Client: The target is a TfoX C-terminal domain-containing protein: MGELSKLPNIGKIVEEQLNQVGIYTEEQLARLGSRQAWLKIQSIDSSACINRLMGLEGAIRKIKKTELPEDVKKELKEFYQEHKLPFY

The starting antibody Fv is: VH: QVQLVQSGAEVKKPGASVKVSCKASGYTFTKYVINWMRQAPGQGLEWMGWIWIKKDRRTYADKFQGRVTFTLDTSISTAYMELSRLRSDDTAVYYCARWTIGSTKHRGRMIWGQGTLVTVSS VL: DVVMTQSPLSLPVTLGQPASISCRSSQSLLNQKGKNPLHWYLQKPGQSPQLLIYEASNRDSGVPDRFSGSGSGTDFTLKISRVEAEDVGVYYCQQSISGPRTFGQGTKLEIK

Folding the sequences together gives this model.
């Protein structure tokens, strides 16, 4: 169990993916931001979803993804729609 | 029934360009992604990229970036692949393949065109 | 890019005997949905590739049950329980977890 899995919304699988793309610490995640971290995860897992992106933002803010402000959720949804890849 | 029919074989000289067509029938053309692959004689399959028709977005494999262009004519349900500055090692059979987005019934399934032989020689 | 490595590259098999093909990926193919987007194709002589197995273990419609797929993460196997003459061709594994879709080198199955 690593440092990142102690954050909200980040379990073992998400931490493994973050580690796989070179993100090991809360400081690294916060410095990079949720959008860029999500893009890195999508590069190794094209099934990366909007809930993953929101989970990362919540983790940086130390809150559950469901507690994100509505304007933040809207901006993340727009980013997701713009940058998502077709999967399969 | 679902079909992808490609244009006929072509012979080209080094430095030229080739444009391969891929005409779709039997399904809603704009709901799917078209992949392009090639296969040099006696070699394995190589992915060249895709076009996400509905989003008008293209991704090219790094090897082909700058030489390949994917275009569409949706009025005739046709995708095109153009490869420029041809070299002899571009000699291959080129395939288009339809890929299903978000369908749970056909995950991972591609429907392949018959292939188009492009020969590059002086 | 995700590198897909097949073994063997050449597979002579006696008719009616089993065959096994291995595919190994340079990164885990287990996605956040708990699926492995790893697919097996057969390219018969003179034909375009045909899907056999999708998502590691699911047979495509019309594929005989003598074909089976297994594995997760980085190691995957295609098995043919009893090889028939129509099974001749080149077998490819292909991943769809990343943007660039990559194929293994191919395994040429021949009847000896």
């Amino acid at each position: 169990m690593g440092e990142l899995s102690k954050l909200p919304n980040i379990g073992k699988i998400v931490e493994e993916q973050l580690n796989q793309v070179g993100i090991y610490t809360e400081e690294q995640l916060a410095r990079l931001g949720s959008r860029q971290a999500w893009l890195k995860i999508q590069s190794i897992d094209s099934s990366a979803c909007i809930n993953r992106l929101m989970g990362l933002e919540g983790a940086i803010r130390k809150i559950k993804k469901t507690e994100l402000p509505e304007d933040v959720k809207k901006e993340l949804k727009e980013f997701y729609q713009e940058h998502k890849l077709p999967f399969y | 029934q679902v079909q992808l029919v490609q244009s006929g074989a072509e012979v080209k000289k080094p430095g030229a360009s080739v444009k391969v067509s891929c005409k779709a029938s039997g399904y809603t053309f704009t709901k799917y992604v078209i992949n392009w692959m090639r296969q040099a004689p006696g070699q394995g399959l190589e992915w060249m990229g895709w076009i996400w028709i509905k989003k008008d977005r293209r991704t090219y494999a790094d090897k082909f970036q700058g030489r390949v262009t994917f275009t569409l004519d949706t009025s005739i349900s046709t995708a095109y692949m153009e490869l420029s500055r041809l070299r002899s090692d571009d000699t291959a059979v080129y395939y288009c393949a339809r890929w299903t987005i978000g369908s749970t019934k056909h995950r991972g399934r591609m429907i392949w065109g018959q292939g188009t032989l492009v020969t590059v020689s002086s | 890019d995700v590198v897909m490595t097949q073994s063997p590259l050449s597979l002579p098999v006696t008719l009616g005997q089993p065959a096994s093909i291995s595919c190994r990926s340079s990164q885990s193919l287990l996605n956040q949905k708990g699926k492995n987007p790893l697919h097996w194709y057969l390219q018969k002589p003179g034909q375009s590739p045909q899907l056999l197995i999708y998502e590691a273990s699911n047979r495509d419609s019309g594929v005989p049950d003598r074909f089976s797929g297994s594995g997760s993460g980085t190691d995957f196997t295609l098995k043919i329980s009893r090889v028939e003459a129509e099974d001749v061709g080149v077998y490819y594994c292909q991943q769809s977890i990343s943007g660039p879709r990559t194929f293994g080198q191919g395994t040429k199955l021949e009847i000896k």

Consultant: All structures and binding outcomes here come from scored predictions of the complex, and none is measured.

Client: Numbering sequentially along each chain, heavy (HC) and light (LC), how does HC R107→V / LC Q27→L / LC N31→Y fare?

Consultant: It is inferior to the start by the score. HC R107 originally hydrogen-bonds to target Y88 and rests against it, while LC Q27 grazes target Q20 and I44, and LC N31 grazes target D45 and S47. Valine's side chain cannot make that bond, but the mutant has no reliable pose to confirm a cause. The start remains the incumbent.

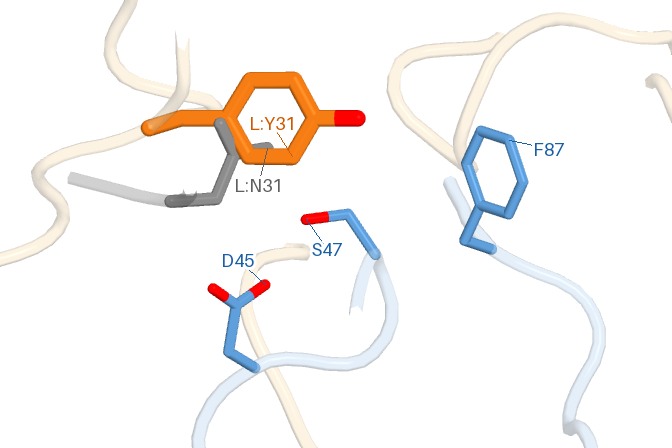
LC N31→Y is overlaid on the earlier pose, with the old side chain gray, the new one orange, and target D45, S47 and F87 blue. Each close-up shows one of several predicted models, with close polar atoms joined by dashes; only those that persist from model to model count as bonds in the text.

Client: What about LC N31→K / LC Q32→N?

Consultant: Binding is predicted to diminish sharply, so the incumbent stays. LC Q32 lies against target S47, A48 and R52, hydrogen-bonding to D45, R52 and the S47 backbone. The shorter asparagine may not reach as far, though the pose is uncertain and the lysine could also contribute.

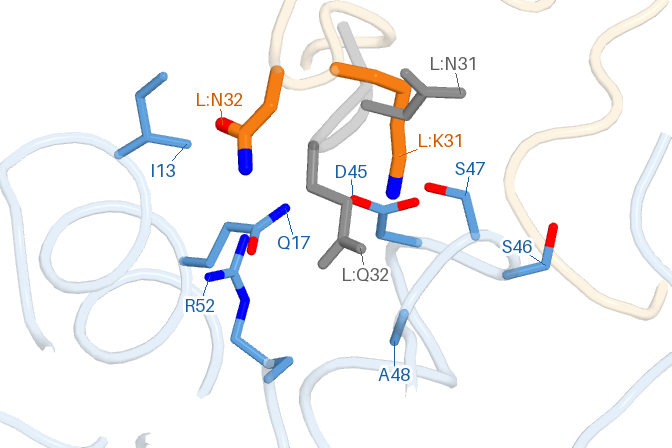
LC Q32→N / LC N31→K is overlaid on the earlier pose near target D45, S47, A48 and R52.

Client: And HC R107→Q / LC N31→R / LC S96→G?

Consultant: This mutant is expected to hurt and is dropped. It replaces the arginine bonded to target Y88, enlarges LC N31, and strips the side chain from LC S96, which skims target S46 and Y88. Without a dependable pose, the contacts cannot explain the decline.

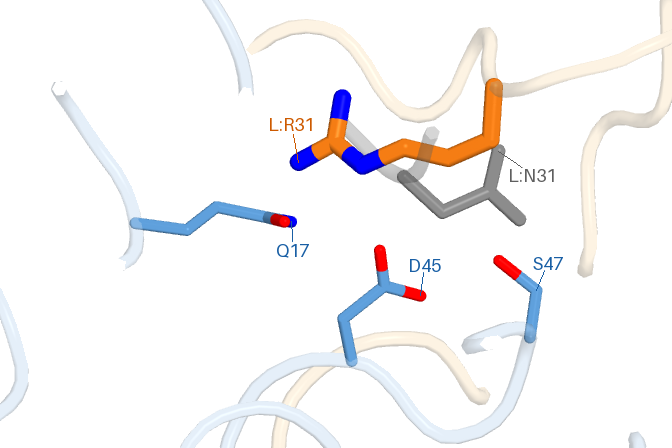
LC N31→R is shown with target Q17, D45 and S47.

Client: How does LC N31→F / LC S98→G compare?

Consultant: By the score it is inferior, and the incumbent holds. LC N31 only brushes target D45 and S47, as LC S98 does target S43. Phenylalanine may suit that polar patch poorly, or glycine may loosen CDR-L3, but the new contacts are unresolved.

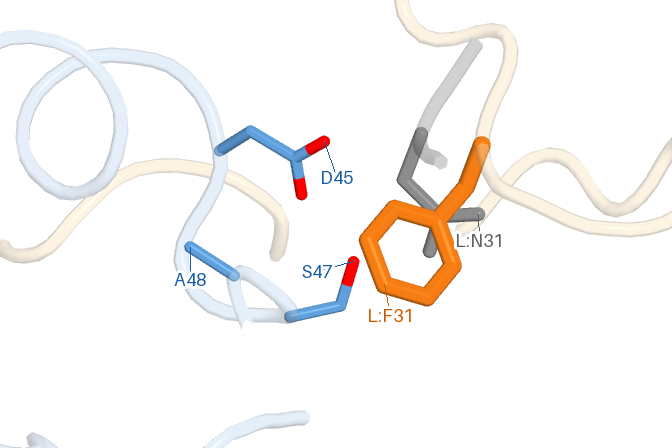
LC N31→F is overlaid on the earlier pose beside target D45, S47 and A48.

Client: What happens with HC R57→E / HC R107→N / LC I97→L?

Consultant: These swaps are predicted to diminish binding and are not kept. HC R57 lightly meets target E82, H83 and K84, and HC R107 bonds to target Y88. LC I97 rests on target D45 while its backbone bonds to target S46. Glutamate might repel target E82, or leucine fit differently, but no trustworthy pose settles it.

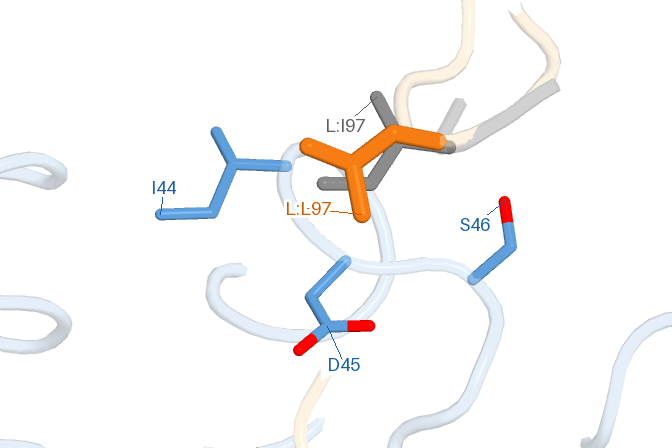
LC I97→L appears with target I44, D45 and S46.

Client: What about HC T100→P / LC R101→Y?

Consultant: This mutant is far superior by the score and becomes the incumbent. HC P100 presses against target Y88, which threonine only grazed. LC Y101 gives up arginine's bond to that residue's backbone and lightly touches target S46 and P86.

HC M110 and LC Y54 also close around target Y88, and HC R57 meets target H83, although LC Q32 loses its bond to target S47. Proline may shape CDR-H3 around the aromatic ring, but neither swap can be credited alone.

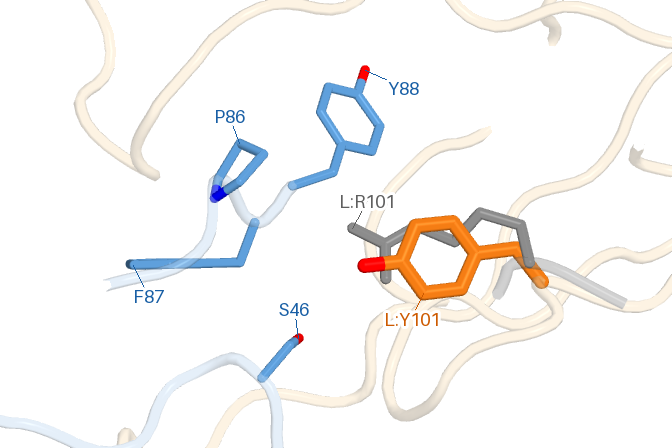
LC R101→Y is shown with target S46, P86, F87 and Y88.

Client: On that background, how does HC I101→D / HC R107→S / LC Q27→I do?

Consultant: It is expected to help, and all three swaps carry forward. HC D101 skims target P86 and F87, where isoleucine skimmed F87. HC S107 loses arginine's packing against target Y88, and LC I27 lacks glutamine's faint contact with target Q20 and I44. These contacts do not explain the gain.

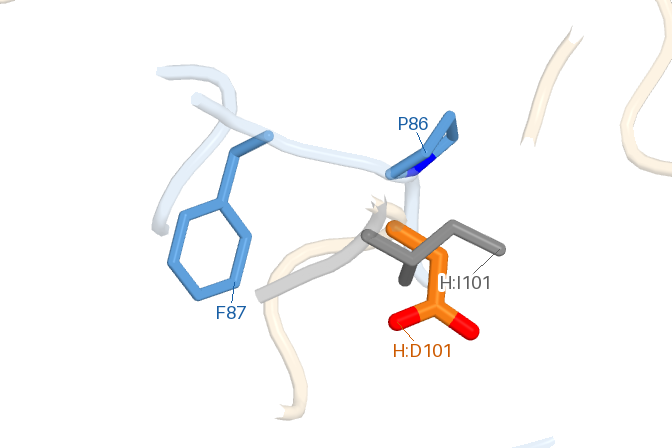
HC I101→D appears beside target P86 and F87.

Client: And HC W99→S / HC S107→R?

Consultant: The pair is predicted to boost binding, making this mutant the incumbent. HC S99 still touches target Y88, as tryptophan did, while the restored HC R107 has no stable target contact. LC Q94 now hydrogen-bonds to target Y88, and LC S96 lies against it and bonds to its backbone.

LC Y54 and LC E55 release that tyrosine, and HC R57 leaves target H83. Removing the bulky indole plausibly lets target Y88 settle toward CDR-L3, though that swap is not isolated.

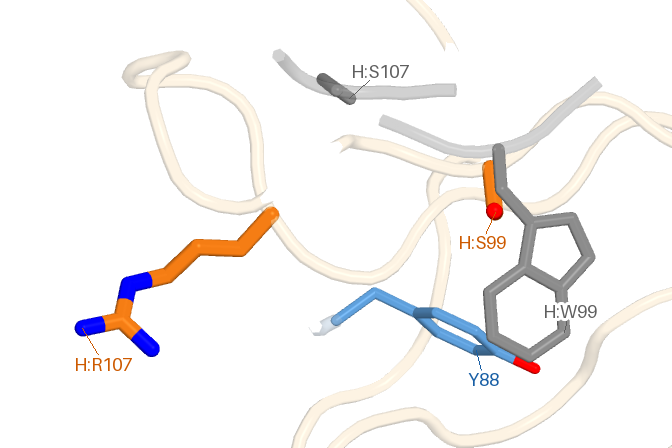
HC W99→S / HC S107→R is shown with target Y88.

Client: What does LC S96→G / LC I97→R do?

Consultant: It is expected to hurt badly, so the incumbent stands. Glycine loses serine's bond and packing with target Y88. LC R97 keeps the backbone bonds to target S46, adding a salt bridge to target D45 and a bond to target I44. However, HC D101 loses its backbone bond to target F87, and LC Y101 loses its packing against target Y88. The new contacts apparently cannot offset a looser hold on the target's tail.

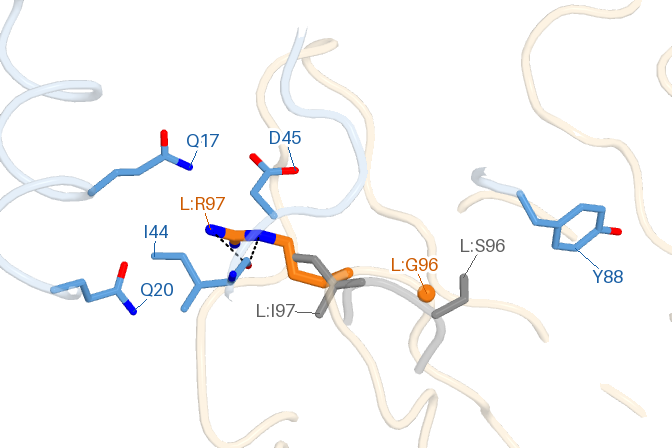
LC I97→R / LC S96→G appears with target I44, D45 and Y88.

Client: How about HC V33→Y / HC K55→L / LC Y101→V?

Consultant: That mutant is far inferior by the score and is set aside. Leucine removes a positive charge near target K84, which looks favorable. But tyrosine may crowd target P86 where HC V33 fits, and valine offers target Y88 less surface than LC Y101. Both are inferences, since the mutant cannot be placed reliably.

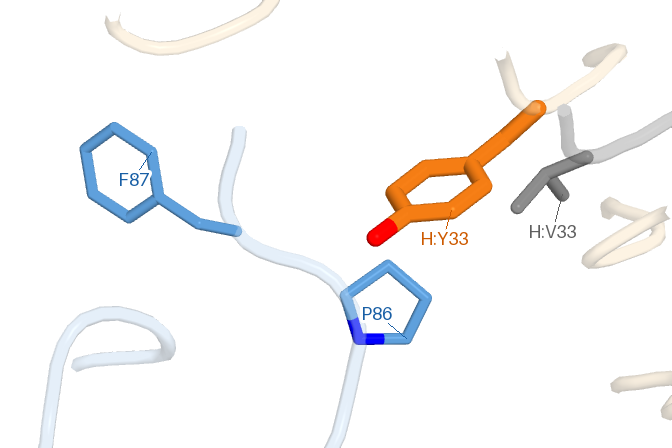
HC V33→Y is shown beside target P86 and F87.

Client: And HC S99→Q / HC D101→E / HC G102→N?

Consultant: Binding is predicted to diminish greatly, and none is kept. In the incumbent, HC D101 and HC G102 pair their backbones with that of target F87. Those bonds vanish, leaving HC E101 against target P86 and HC N102 in glancing contact. HC Q99 shifts from target Y88 to F87, while HC P100 and HC M110 also release the tyrosine. Larger side chains seem to disturb how CDR-H3 lines up with the tail.

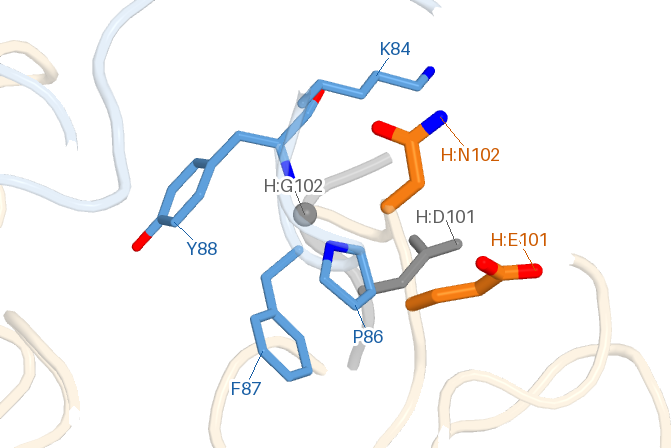
HC D101→E / HC G102→N appears with target K84, P86, F87 and Y88.

Client: What comes of LC Q94→S / LC S98→T?

Consultant: It is expected to hurt, leaving the incumbent in place. LC T98 preserves the bond to target S43's backbone and the contact with target I44. LC S94 loses glutamine's bond to target Y88, probably for lack of reach. LC S96 also loses its bond there, and HC W50 slips off target L85.

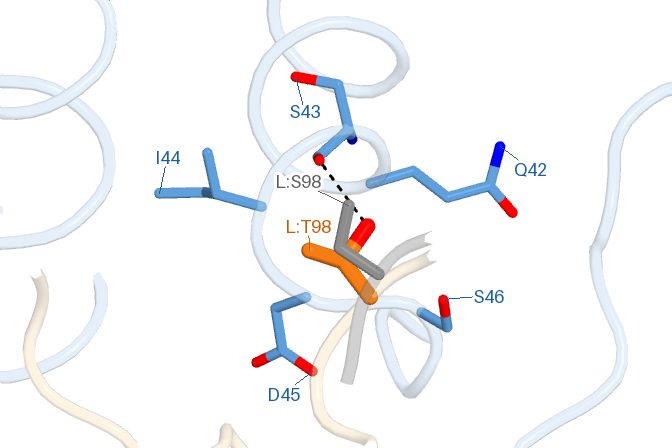
LC S98→T is shown along target Q42 through S46.

Client: How does HC V33→Y / LC I27→W / LC N31→W fare?

Consultant: By the score it is far inferior, so it is dropped. Large aromatics replace residues that rest on target P86, graze target I44 and lie against target S47, respectively. Crowding is plausible, and both mutants carrying HC Y33 fare poorly, but no credible pose locates the problem.

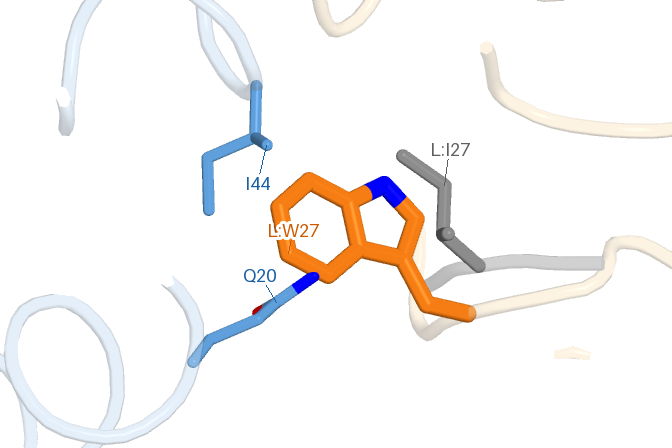
LC I27→W is overlaid on the earlier pose near target Q20 and I44.

Client: What about HC W52→L / LC Q94→Y / LC I97→T?

Consultant: This set is predicted to diminish binding severely, and the incumbent stays. HC W52 spans target K84, L85 and P86, a stretch that leucine would probably cover less well. The other swaps alter residues that bond to target Y88 and rest on target D45. The resulting pose is too uncertain to divide the blame.

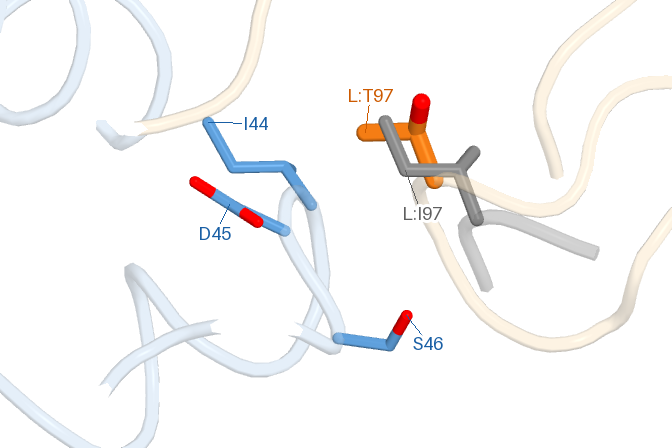
LC I97→T appears with target I44, D45 and S46.

Client: And HC G102→I / LC Q32→Y / LC Q94→W?

Consultant: It is expected to hurt greatly and is not carried forward. HC G102 pairs with target F87's backbone, LC Q32 nestles among target D45, A48, C49 and R52, and LC Q94 bonds to target Y88. Added bulk could disrupt any of these sites, though the mutant's own contacts are unclear.

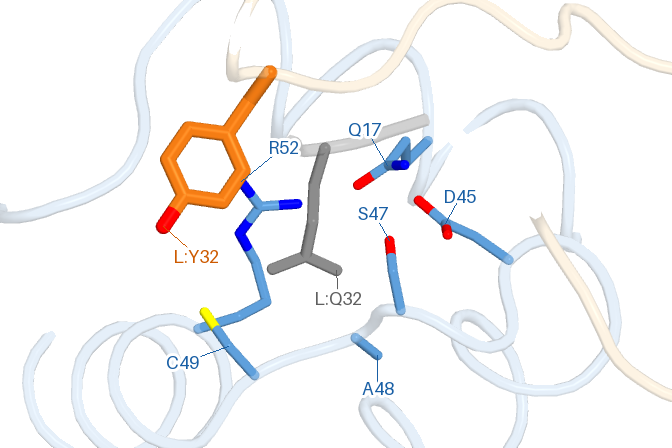
LC Q32→Y is overlaid on the earlier pose among target D45, A48, C49 and R52.

Client: What happens with HC S99→N / HC P100→A / LC S96→I?

Consultant: The mutant is far inferior by the score, so the incumbent holds. All three original residues touch target Y88, and no replacement does. HC N99 has no stable partner, HC A100 grazes target F87, and LC I96 bonds through its backbone to target S46. LC Q94 also loses its bond to target Y88, suggesting that the tyrosine's pocket comes apart.

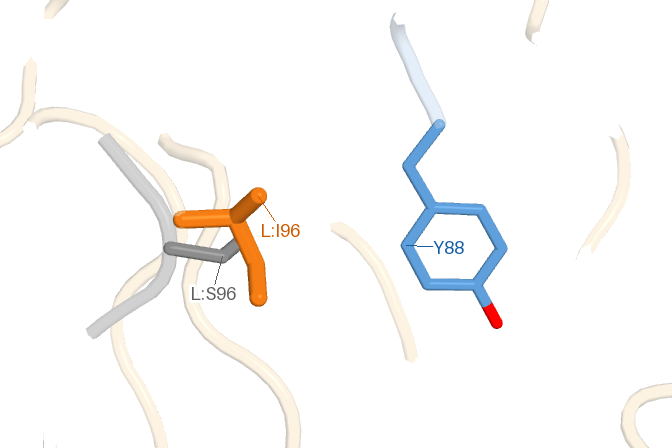
LC S96→I is shown with target Y88.

Client: How does LC Q94→K / LC Y101→F compare?

Consultant: It is predicted to diminish binding and is not kept. Lysine still hydrogen-bonds to target Y88, and phenylalanine still lies against it, though HC W50 loses contact with target L85. Burying a charge or removing a hydroxyl may carry a cost, but the contacts explain little.

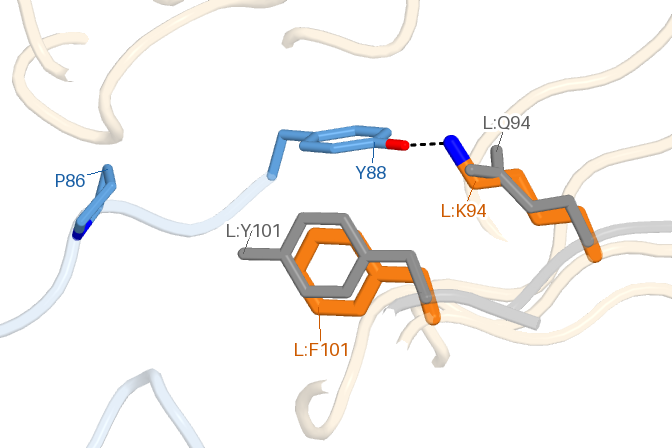
LC Y101→F / LC Q94→K appears with target P86 and Y88.

Client: Which design ranks highest overall?

Consultant: The incumbent, which is far superior to the start by the score. It carries HC W99→S / HC T100→P / HC I101→D / LC Q27→I / LC R101→Y, with HC R107 restored, and its interface is confidently predicted.

Its sequence is: VH: QVQLVQSGAEVKKPGASVKVSCKASGYTFTKYVINWMRQAPGQGLEWMGWIWIKKDRRTYADKFQGRVTFTLDTSISTAYMELSRLRSDDTAVYYCARSPDGSTKHRGRMIWGQGTLVTVSS VL: DVVMTQSPLSLPVTLGQPASISCRSSISLLNQKGKNPLHWYLQKPGQSPQLLIYEASNRDSGVPDRFSGSGSGTDFTLKISRVEAEDVGVYYCQQSISGPYTFGQGTKLEIK

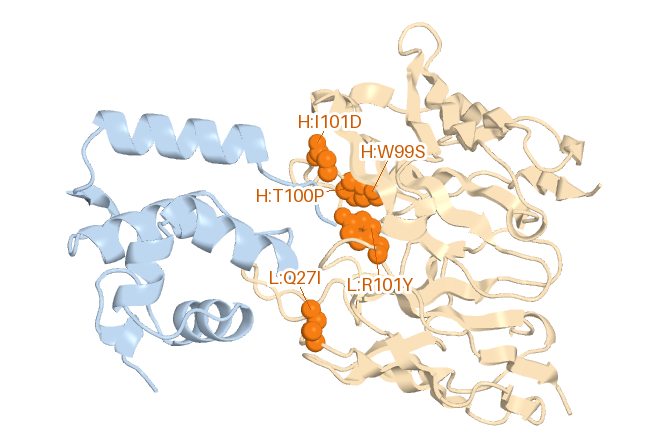
The whole final complex shows the target in pale blue, the binder in pale orange, and side chains differing from the start as orange spheres.

Client: What does this target want from a binder?

Consultant: The predictions favor a close fit around its C-terminal tail. Target Y88 sits among compact HC S99, HC P100 and LC S96, walled by HC M110, LC H39 and LC Y101, with LC Q94 supplying a neutral hydrogen-bond partner. HC D101 and HC G102 pair with target F87's backbone, while small, hydrophobic HC V33 and aromatic HC W50 and HC W52 cover target P86.

At the other patch, target S43 through R52, they favor amides at LC N31 and LC Q32, branched LC I97 and a small hydroxyl side chain at LC S98. They disfavor mutants that add bulk at these snug sites, shrink HC W52 or LC Q94, or trade tail contacts for a salt bridge. Because every mutant combines swaps, each single-position preference remains an inference.